A helical minibinder against an archaeal V-type ATPase subunit E

The starting design is a 65-residue minibinder with two helices, aimed at subunit E of an archaeal V-type proton ATPase. All structures and binding effects here are predicted by computation, and none is measured.

Target: MTLEKLADKIAAASEEKANKVIAEAKAEAKRIESAAKEEAAEIVEQLKSDAEQDVAQLSTEMIAAARQNNQKQLLIVKREELDLTWQSVFEQVGSAGMKGRSTLLKALMADATEKDNGNAVLRPVAMDRKAIEVDGRFKMGEDIDGLGGFVLEFDEGAVSLDYRFESRLQTAWDENLAAVTGALFSD

Starting binder: MSDKERAKEEAKELVEELMEEIKELARNGGSPDTIRAVVVLLFIQMFVVVVFDDADDDDRRRRRR

Computed backbone of the complex, before any changes:
């Protein structure tokens, strides 16, 4: 073997070894890059999944809160309507223009006559005084406060029969409100 | 039937008629103002019924000073 041929064999072996080291480094770099890309994709998918779960939870909570607020607003509106209705009923019962007022007062005075001992004094609510006086059944006393009707007094005021309207109107409201609200607001 | 009993029965009949009317108005989408007017009349008739019921119960009406 010549010195020149030995030198060529050493150079070729060194170049082959160098190329192999470069190829292995490139293969390792590609493997590292692929692993990093796969790991990054997993992280992105996990973050996306977490965000989707957070949005779903927030959406559920927002829908529940909106439903509760809608129910509260409906109850407020229903209460306001009932208050307006009560005010209108109270005003009409307390007005001279209440439908059937004179018939009602006449029936009450007839009932009071059945219970009179002959010495009763009738104290009218001011609005109803004229209608009661025209009937002429009772001795009239001083006016009394109230929504309507009268009080019949006996024994110099020691005993009385109260025919005033407000308590009876309140009773009618309280006893019938559930049935009326059921007819108005239920399907 | 006494006049009081007749008037009470007439008020009860009006209550039933007005109750059916508010159900029909609610179902058919009657105006809020019309519905309120009918409900006001209904409570007035219910008030009349209570007044006649209380007239039958003397103990509720008597007071001593």

Residues numbered up to 65 are the binder's unless marked otherwise, and higher numbers are the target's. The binder's second helix lies along a largely nonpolar, helical surface, presenting Phe43, Phe47 and Phe52. Arg36 forms a salt bridge with Glu81, and Asp54 another with Arg168. The first helix rests near Ala183, while the arginine tail runs beside target residues 157 to 163. Each mutant is made from, and compared with, the template, the best design so far.

The first mutant is Ile35→Leu/Phe47→Leu/Asp54→Glu/Arg64→Tyr. In the template, Ile35 grazes Leu184, Phe47 sits among Val93, Met98, Leu104, Phe165, Arg168 and Leu169, Asp54 pairs with Arg168, and Arg64 touches Val159. The modelled interface deteriorates. Leu35 reaches Leu184 and Glu54 keeps the salt bridge, but Leu47 loses Met98 and Leu104, and Tyr64 finds no lasting partner. An underfilled pocket at position 47 is a plausible cause.

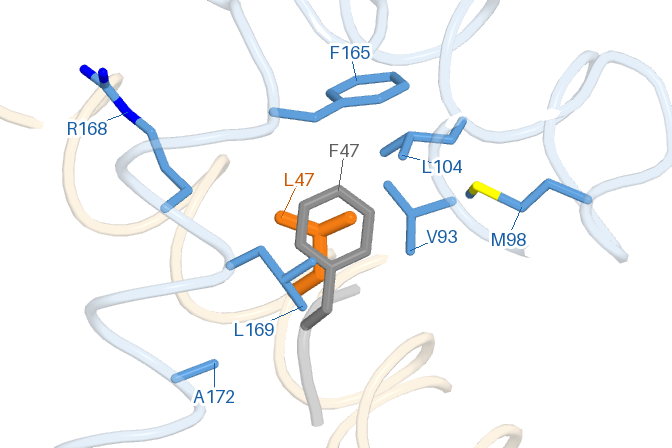
Phe47→Leu among target Val93, Met98, Leu104 and Phe165, with the old side chain gray, the new one orange and target residues blue. The close-ups each come from a single predicted structure, whose polar contacts are dashed; only those that persist from model to model count as bonds in the text.

Leu42→Val/Val51→Ile/Ala55→Thr/Arg63→Ser alters a faint contact with Val180, the packing of Val51 against Leu104, Leu108 and Arg168, that of Ala55 against Asp111, and a backbone hydrogen bond to Ser160. The modelled interface holds level, and the template stays. Ile51 trades Leu104 for Phe165, Thr55 adds Tyr163 and Lys115, and Ser63 preserves the backbone bond, which needs no particular side chain.

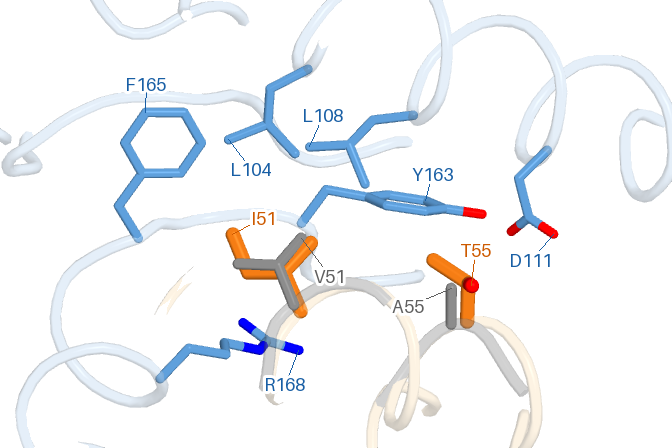
Val51→Ile/Ala55→Thr near target Leu108, Asp111, Tyr163 and Phe165.

In Val39→Ala/Ala55→Val, the outgoing valine lies against Thr85 and Leu184, and the alanine against Asp111. The pair is computed to be favorable and becomes the template. Val55 extends to Ala107 and Leu108. Ala39 gives up most of its contact, but Val40 and Phe43 now meet Thr85, and Leu42 meets Val180. The helix may be seating more closely, though the swaps cannot be credited separately.

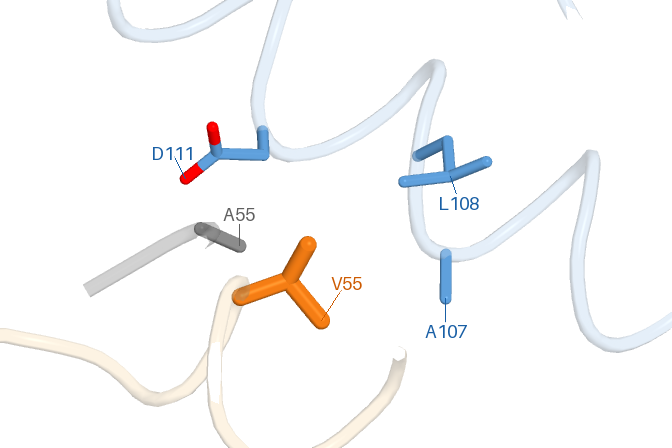
Ala55→Val beside target Ala107, Leu108 and Asp111.

Next comes Ile22→Leu/Leu42→Phe/Phe52→Leu/Asp57→Glu. Ile22 touches Ala183 and Leu184, Leu42 touches Val180, Phe52 covers Leu104 and Ala107, and Asp57 has no regular partner. The computed effect is neutral. Leu22 shifts toward Val180 and Phe42 adds Asn176, while Leu52 retains only Leu104, so gains and losses may cancel.

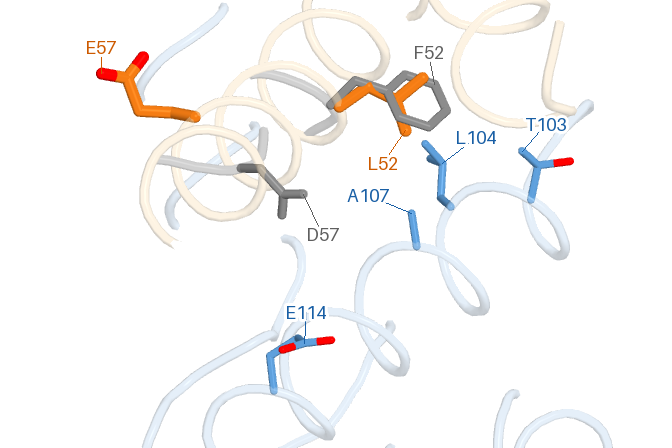
Phe52→Leu/Asp57→Glu with target Thr103, Leu104, Ala107 and Glu114.

Ile22→Ala/Val50→Tyr/Asp54→Glu/Asp58→Asn revisits position 22, by Ala183 and Leu184. Val50 rests on Arg168, Thr171 and Ala172, Asp54 pairs with Arg168, and Asp58 is by now unengaged. The modelled interface improves, and all four swaps are carried forward. Ala22 keeps Leu184, Tyr50 covers the same patch with a broader side chain, and Glu54 both pairs with and lies along Arg168. Asn58 hydrogen-bonds to Asp111, where an aspartate would probably be repelled. Any of these may contribute.

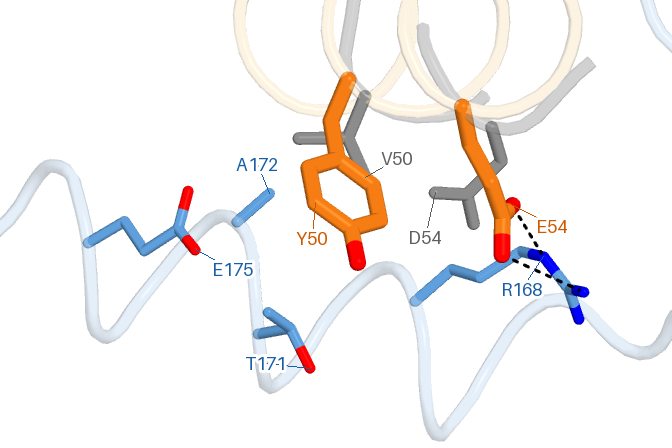
Val50→Tyr/Asp54→Glu beside target Arg168, Thr171, Ala172 and Glu175.

Ala22→Ser/Phe43→Tyr/Phe47→Val/Phe52→Val changes the contact with Leu184 and all three rings: Phe43 among Val89, Trp173, Leu177 and Val180, Phe47 in its pocket, and Phe52 over Thr103, Leu104 and Ala107. The set is computed to be strongly unfavorable, and no reliable placement emerges. Shrinking two rings while bringing a hydroxyl into a nonpolar site probably costs too much.

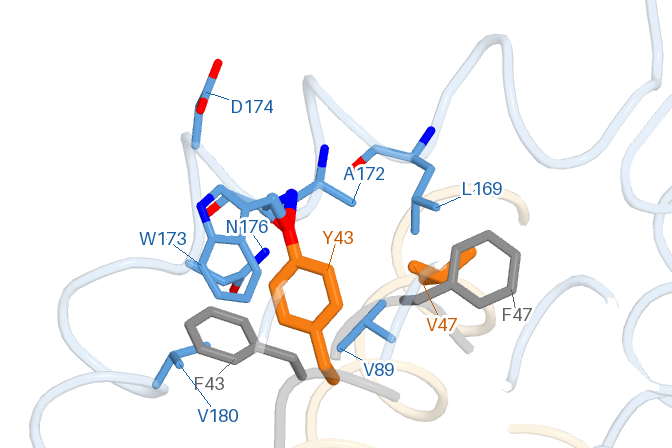
Phe43→Tyr/Phe47→Val near target Val89, Leu169, Trp173 and Val180.

With Met19→His/Phe47→Ile/Val48→Ala/Phe52→Ile, two of those rings change again, along with Met19, which touches Ala183, and Val48, which brushes Met98 and Leu104. The modelled interface deteriorates sharply, and the binder sits differently. Ile47 misses Met98 and Phe165, while His19 and Ile52 lose hold of the target. Isoleucine seems to lack the reach of these rings.

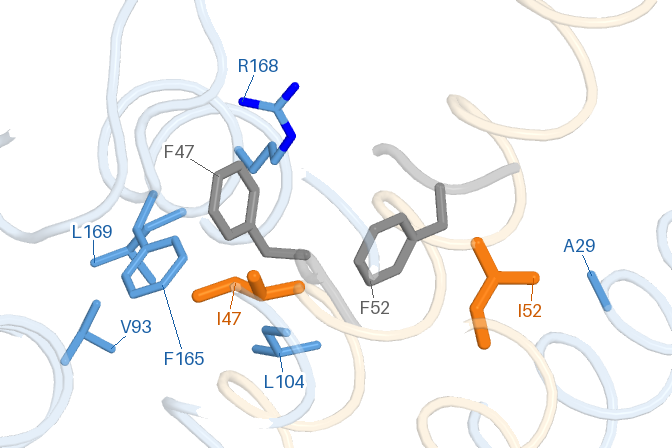
Phe47→Ile/Phe52→Ile, with the old binder overlaid on the new pose, near target Ala29, Val93, Leu104 and Phe165.

Ala26→Ser/Phe43→Ala/Val51→Thr/Phe52→Tyr acts on Ala26 beside Leu184, Phe43 in its broad site around Trp173, Val51 by Leu104, Leu108 and Arg168, and Phe52 over Leu104. The modelled interface is essentially unchanged. Ala43 keeps only Val89 and Trp173, and Thr51 loses Arg168, but Ser26 hydrogen-bonds to Ser186 and Tyr52 to the backbone of Leu104. These bonds may compensate, and the ring at 43 appears dispensable in this setting.

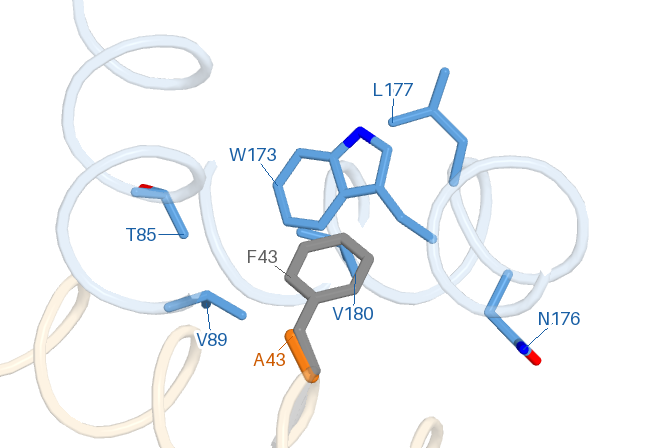
Phe43→Ala facing target Val89, Trp173, Leu177 and Val180.

In Met46→Leu/Phe52→Tyr, the methionine spans Asn176 and Val180, and the phenylalanine covers Thr103, Leu104 and Ala107. No clear computed difference results. Leu46 reaches only Asn176, and Tyr52 makes its backbone bond while leaving Thr103, apparently an even trade.

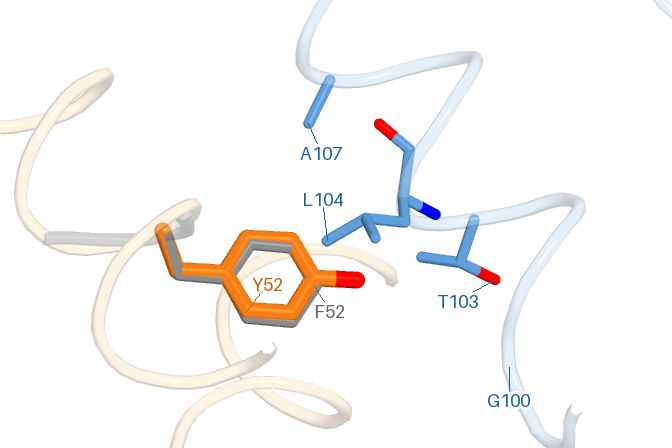
Phe52→Tyr beside target Gly100, Thr103, Leu104 and Ala107.

Val48→Phe/Phe52→Tyr joins the same ring swap to one at a valine that only skims Met98 and Leu104. Again the modelled interface holds steady. Phe48 engages both residues, but Phe47 exchanges Met98 for Leu104, so the added ring may merely redistribute the packing.

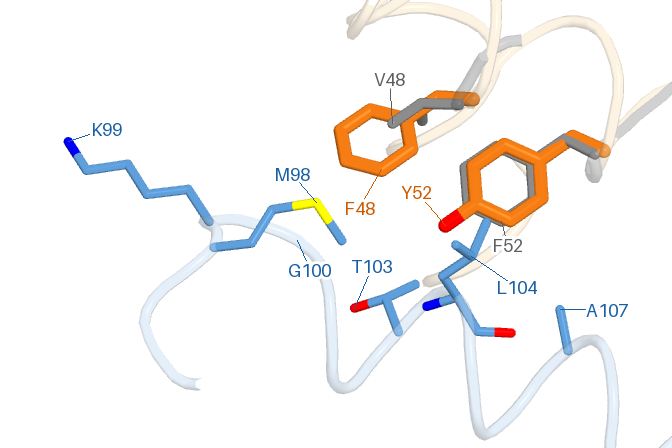
Val48→Phe/Phe52→Tyr near target Met98, Thr103, Leu104 and Ala107.

Glu21→Leu/Phe52→Tyr combines the swap over Leu104 with one at a glutamate that has no target partner. This is computed to be neutral. Leu21 stays clear of the target as well, making this the cleanest indication that the tyrosine's hydrogen bond brings no net predicted gain.

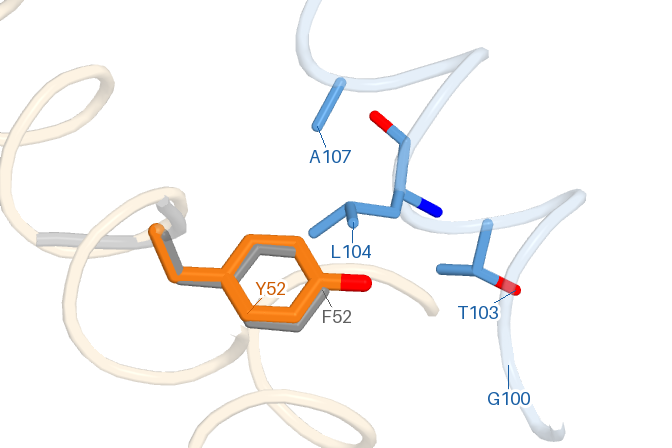
Phe52→Tyr with target Thr103, Leu104 and Ala107.

Lys4→His/Leu42→Ile/Phe43→Tyr/Phe47→Leu involves contacts with Ala107 and Val180 and both central ring sites. The outcome is computed to be highly unfavorable, leaving the binder's position uncertain. As before, a hydroxyl at 43 accompanies a smaller residue at 47, and either could be responsible.

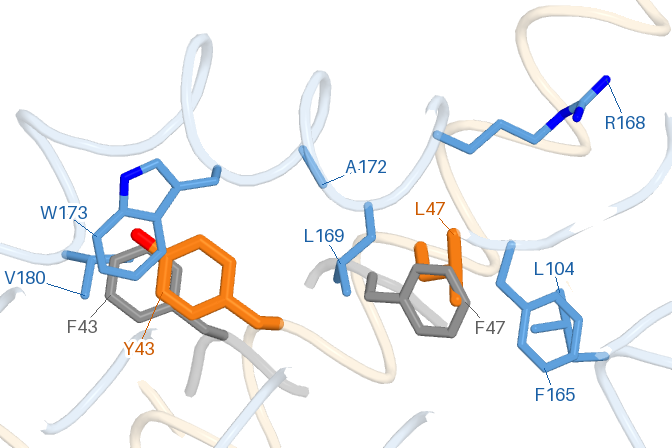
Phe43→Tyr/Phe47→Leu near target Phe165, Leu169, Trp173 and Val180.

Ala22→Tyr/Met46→Phe/Glu54→Lys/Asn58→Lys replaces the residues that meet Leu184, Asn176 and Val180, Arg168, and Asp111, respectively. A large deterioration of the modelled interface follows. Tyr22 spreads onto Val180 and Ala183, but Phe46 loses Val180 and neither lysine engages the target. Putting a positive charge opposite Arg168 is a likely part of the cost.

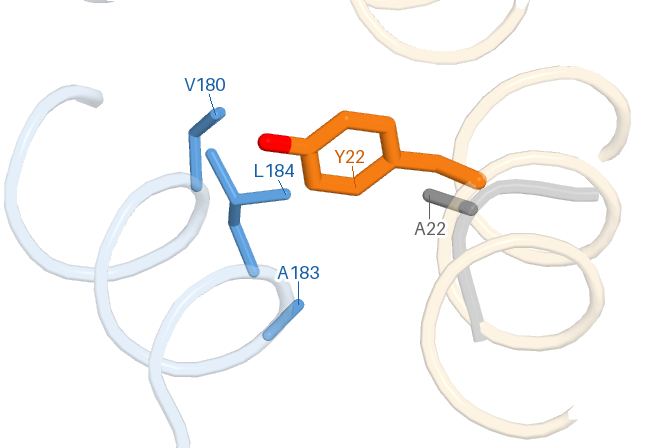
Ala22→Tyr against target Val180, Ala183 and Leu184.

In Ala7→Pro/Arg36→Lys/Phe43→Trp/Glu54→Lys, Ala7 starts out grazing Thr103, Phe43 filling its site, and Arg36 and Glu54 pairing with Glu81 and Arg168. The mutant is computed to be markedly unfavorable. Trp43 keeps most of the old ring's neighbors, but both salt bridges vanish. Proline may also disturb the first helix, which loses contacts at Met19 and Ala22.

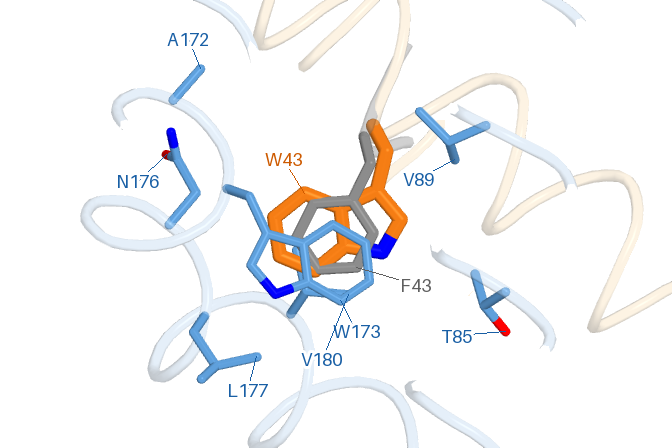
Phe43→Trp among target Val89, Trp173, Leu177 and Val180.

Ala26→Tyr/Met46→Ser enlarges a residue beside Leu184 and shortens the one spanning Asn176 and Val180. The modelled interface deteriorates. Tyr26 adds Phe185 and Ser186, whereas Ser46 scarcely reaches the target. Extra contact at the rim seems not to repay the loss of nonpolar bulk nearer the center.

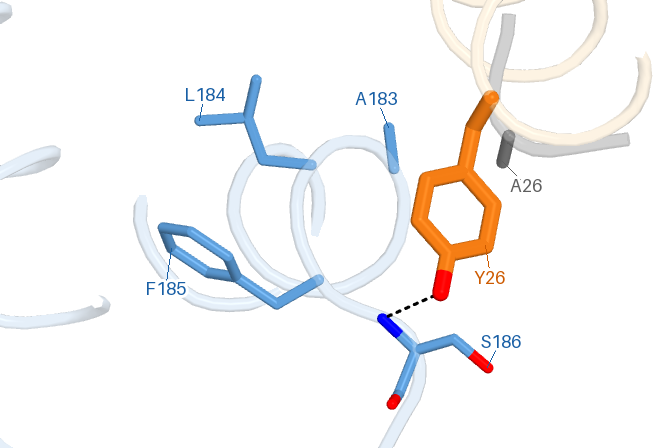
Ala26→Tyr beside target Leu184, Phe185 and Ser186.

Ala22→Tyr/Phe43→Thr/Phe52→Ser/Glu54→Val touches the Leu184 contact, the rings at Trp173 and Leu104, and the salt bridge to Arg168. The combination is computed to be severely unfavorable, and the binder has no dependable position. Since alanine was tolerated at 43, lost bulk there is unlikely to be the whole cause; the changes at 52 and 54 probably matter too.

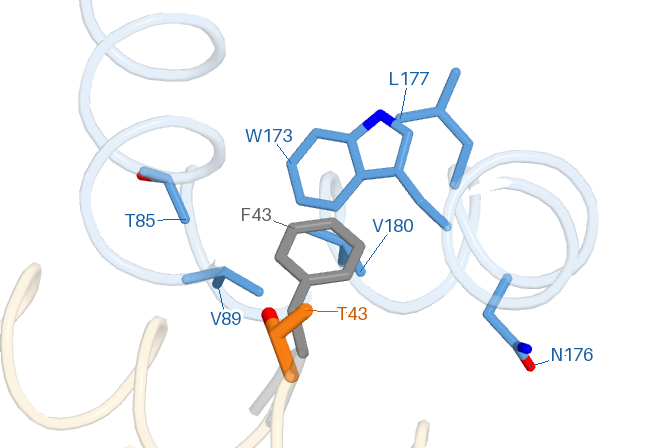
Phe43→Thr facing target Val89, Trp173, Leu177 and Val180.

The best design is therefore the template carrying Ile22→Ala/Val39→Ala/Val50→Tyr/Asp54→Glu/Ala55→Val/Asp58→Asn. Its predicted interface is confident and improves on the start.

Final binder: MSDKERAKEEAKELVEELMEEAKELARNGGSPDTIRAVAVLLFIQMFVVYVFDEVDDNDRRRRRR

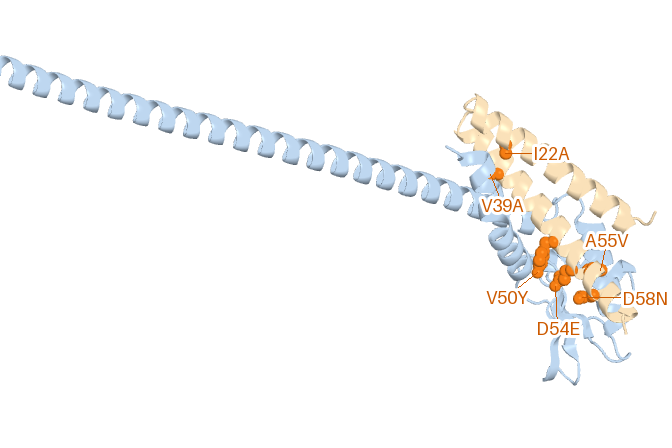
The final complex, with the target pale blue, the binder pale orange and side chains that differ from the start as orange spheres.

Against this target, the predictions favor a nonpolar helical face flanked by matched charges. Phenylalanine is preferred at 47, in the pocket of Val93, Met98, Phe165 and Leu169; every mutant with an aliphatic residue there fares worse, though always alongside other swaps. Position 52 accepts phenylalanine, tyrosine or leucine over Leu104, and position 46 methionine or leucine. Phenylalanine suits 43, where alanine is tolerated in one combination and tyrosine, tryptophan and threonine appear only in much poorer mutants.

Around this core, the predictions favor an acid at 54 for Arg168 and arginine at 36 for Glu81, with alanine at 39 paired with valine at 55, and alanine at 22 together with tyrosine at 50 and asparagine at 58. They argue against lysine facing Arg168, small polar residues at 46 or 52, and trading central packing for bulk at the rim.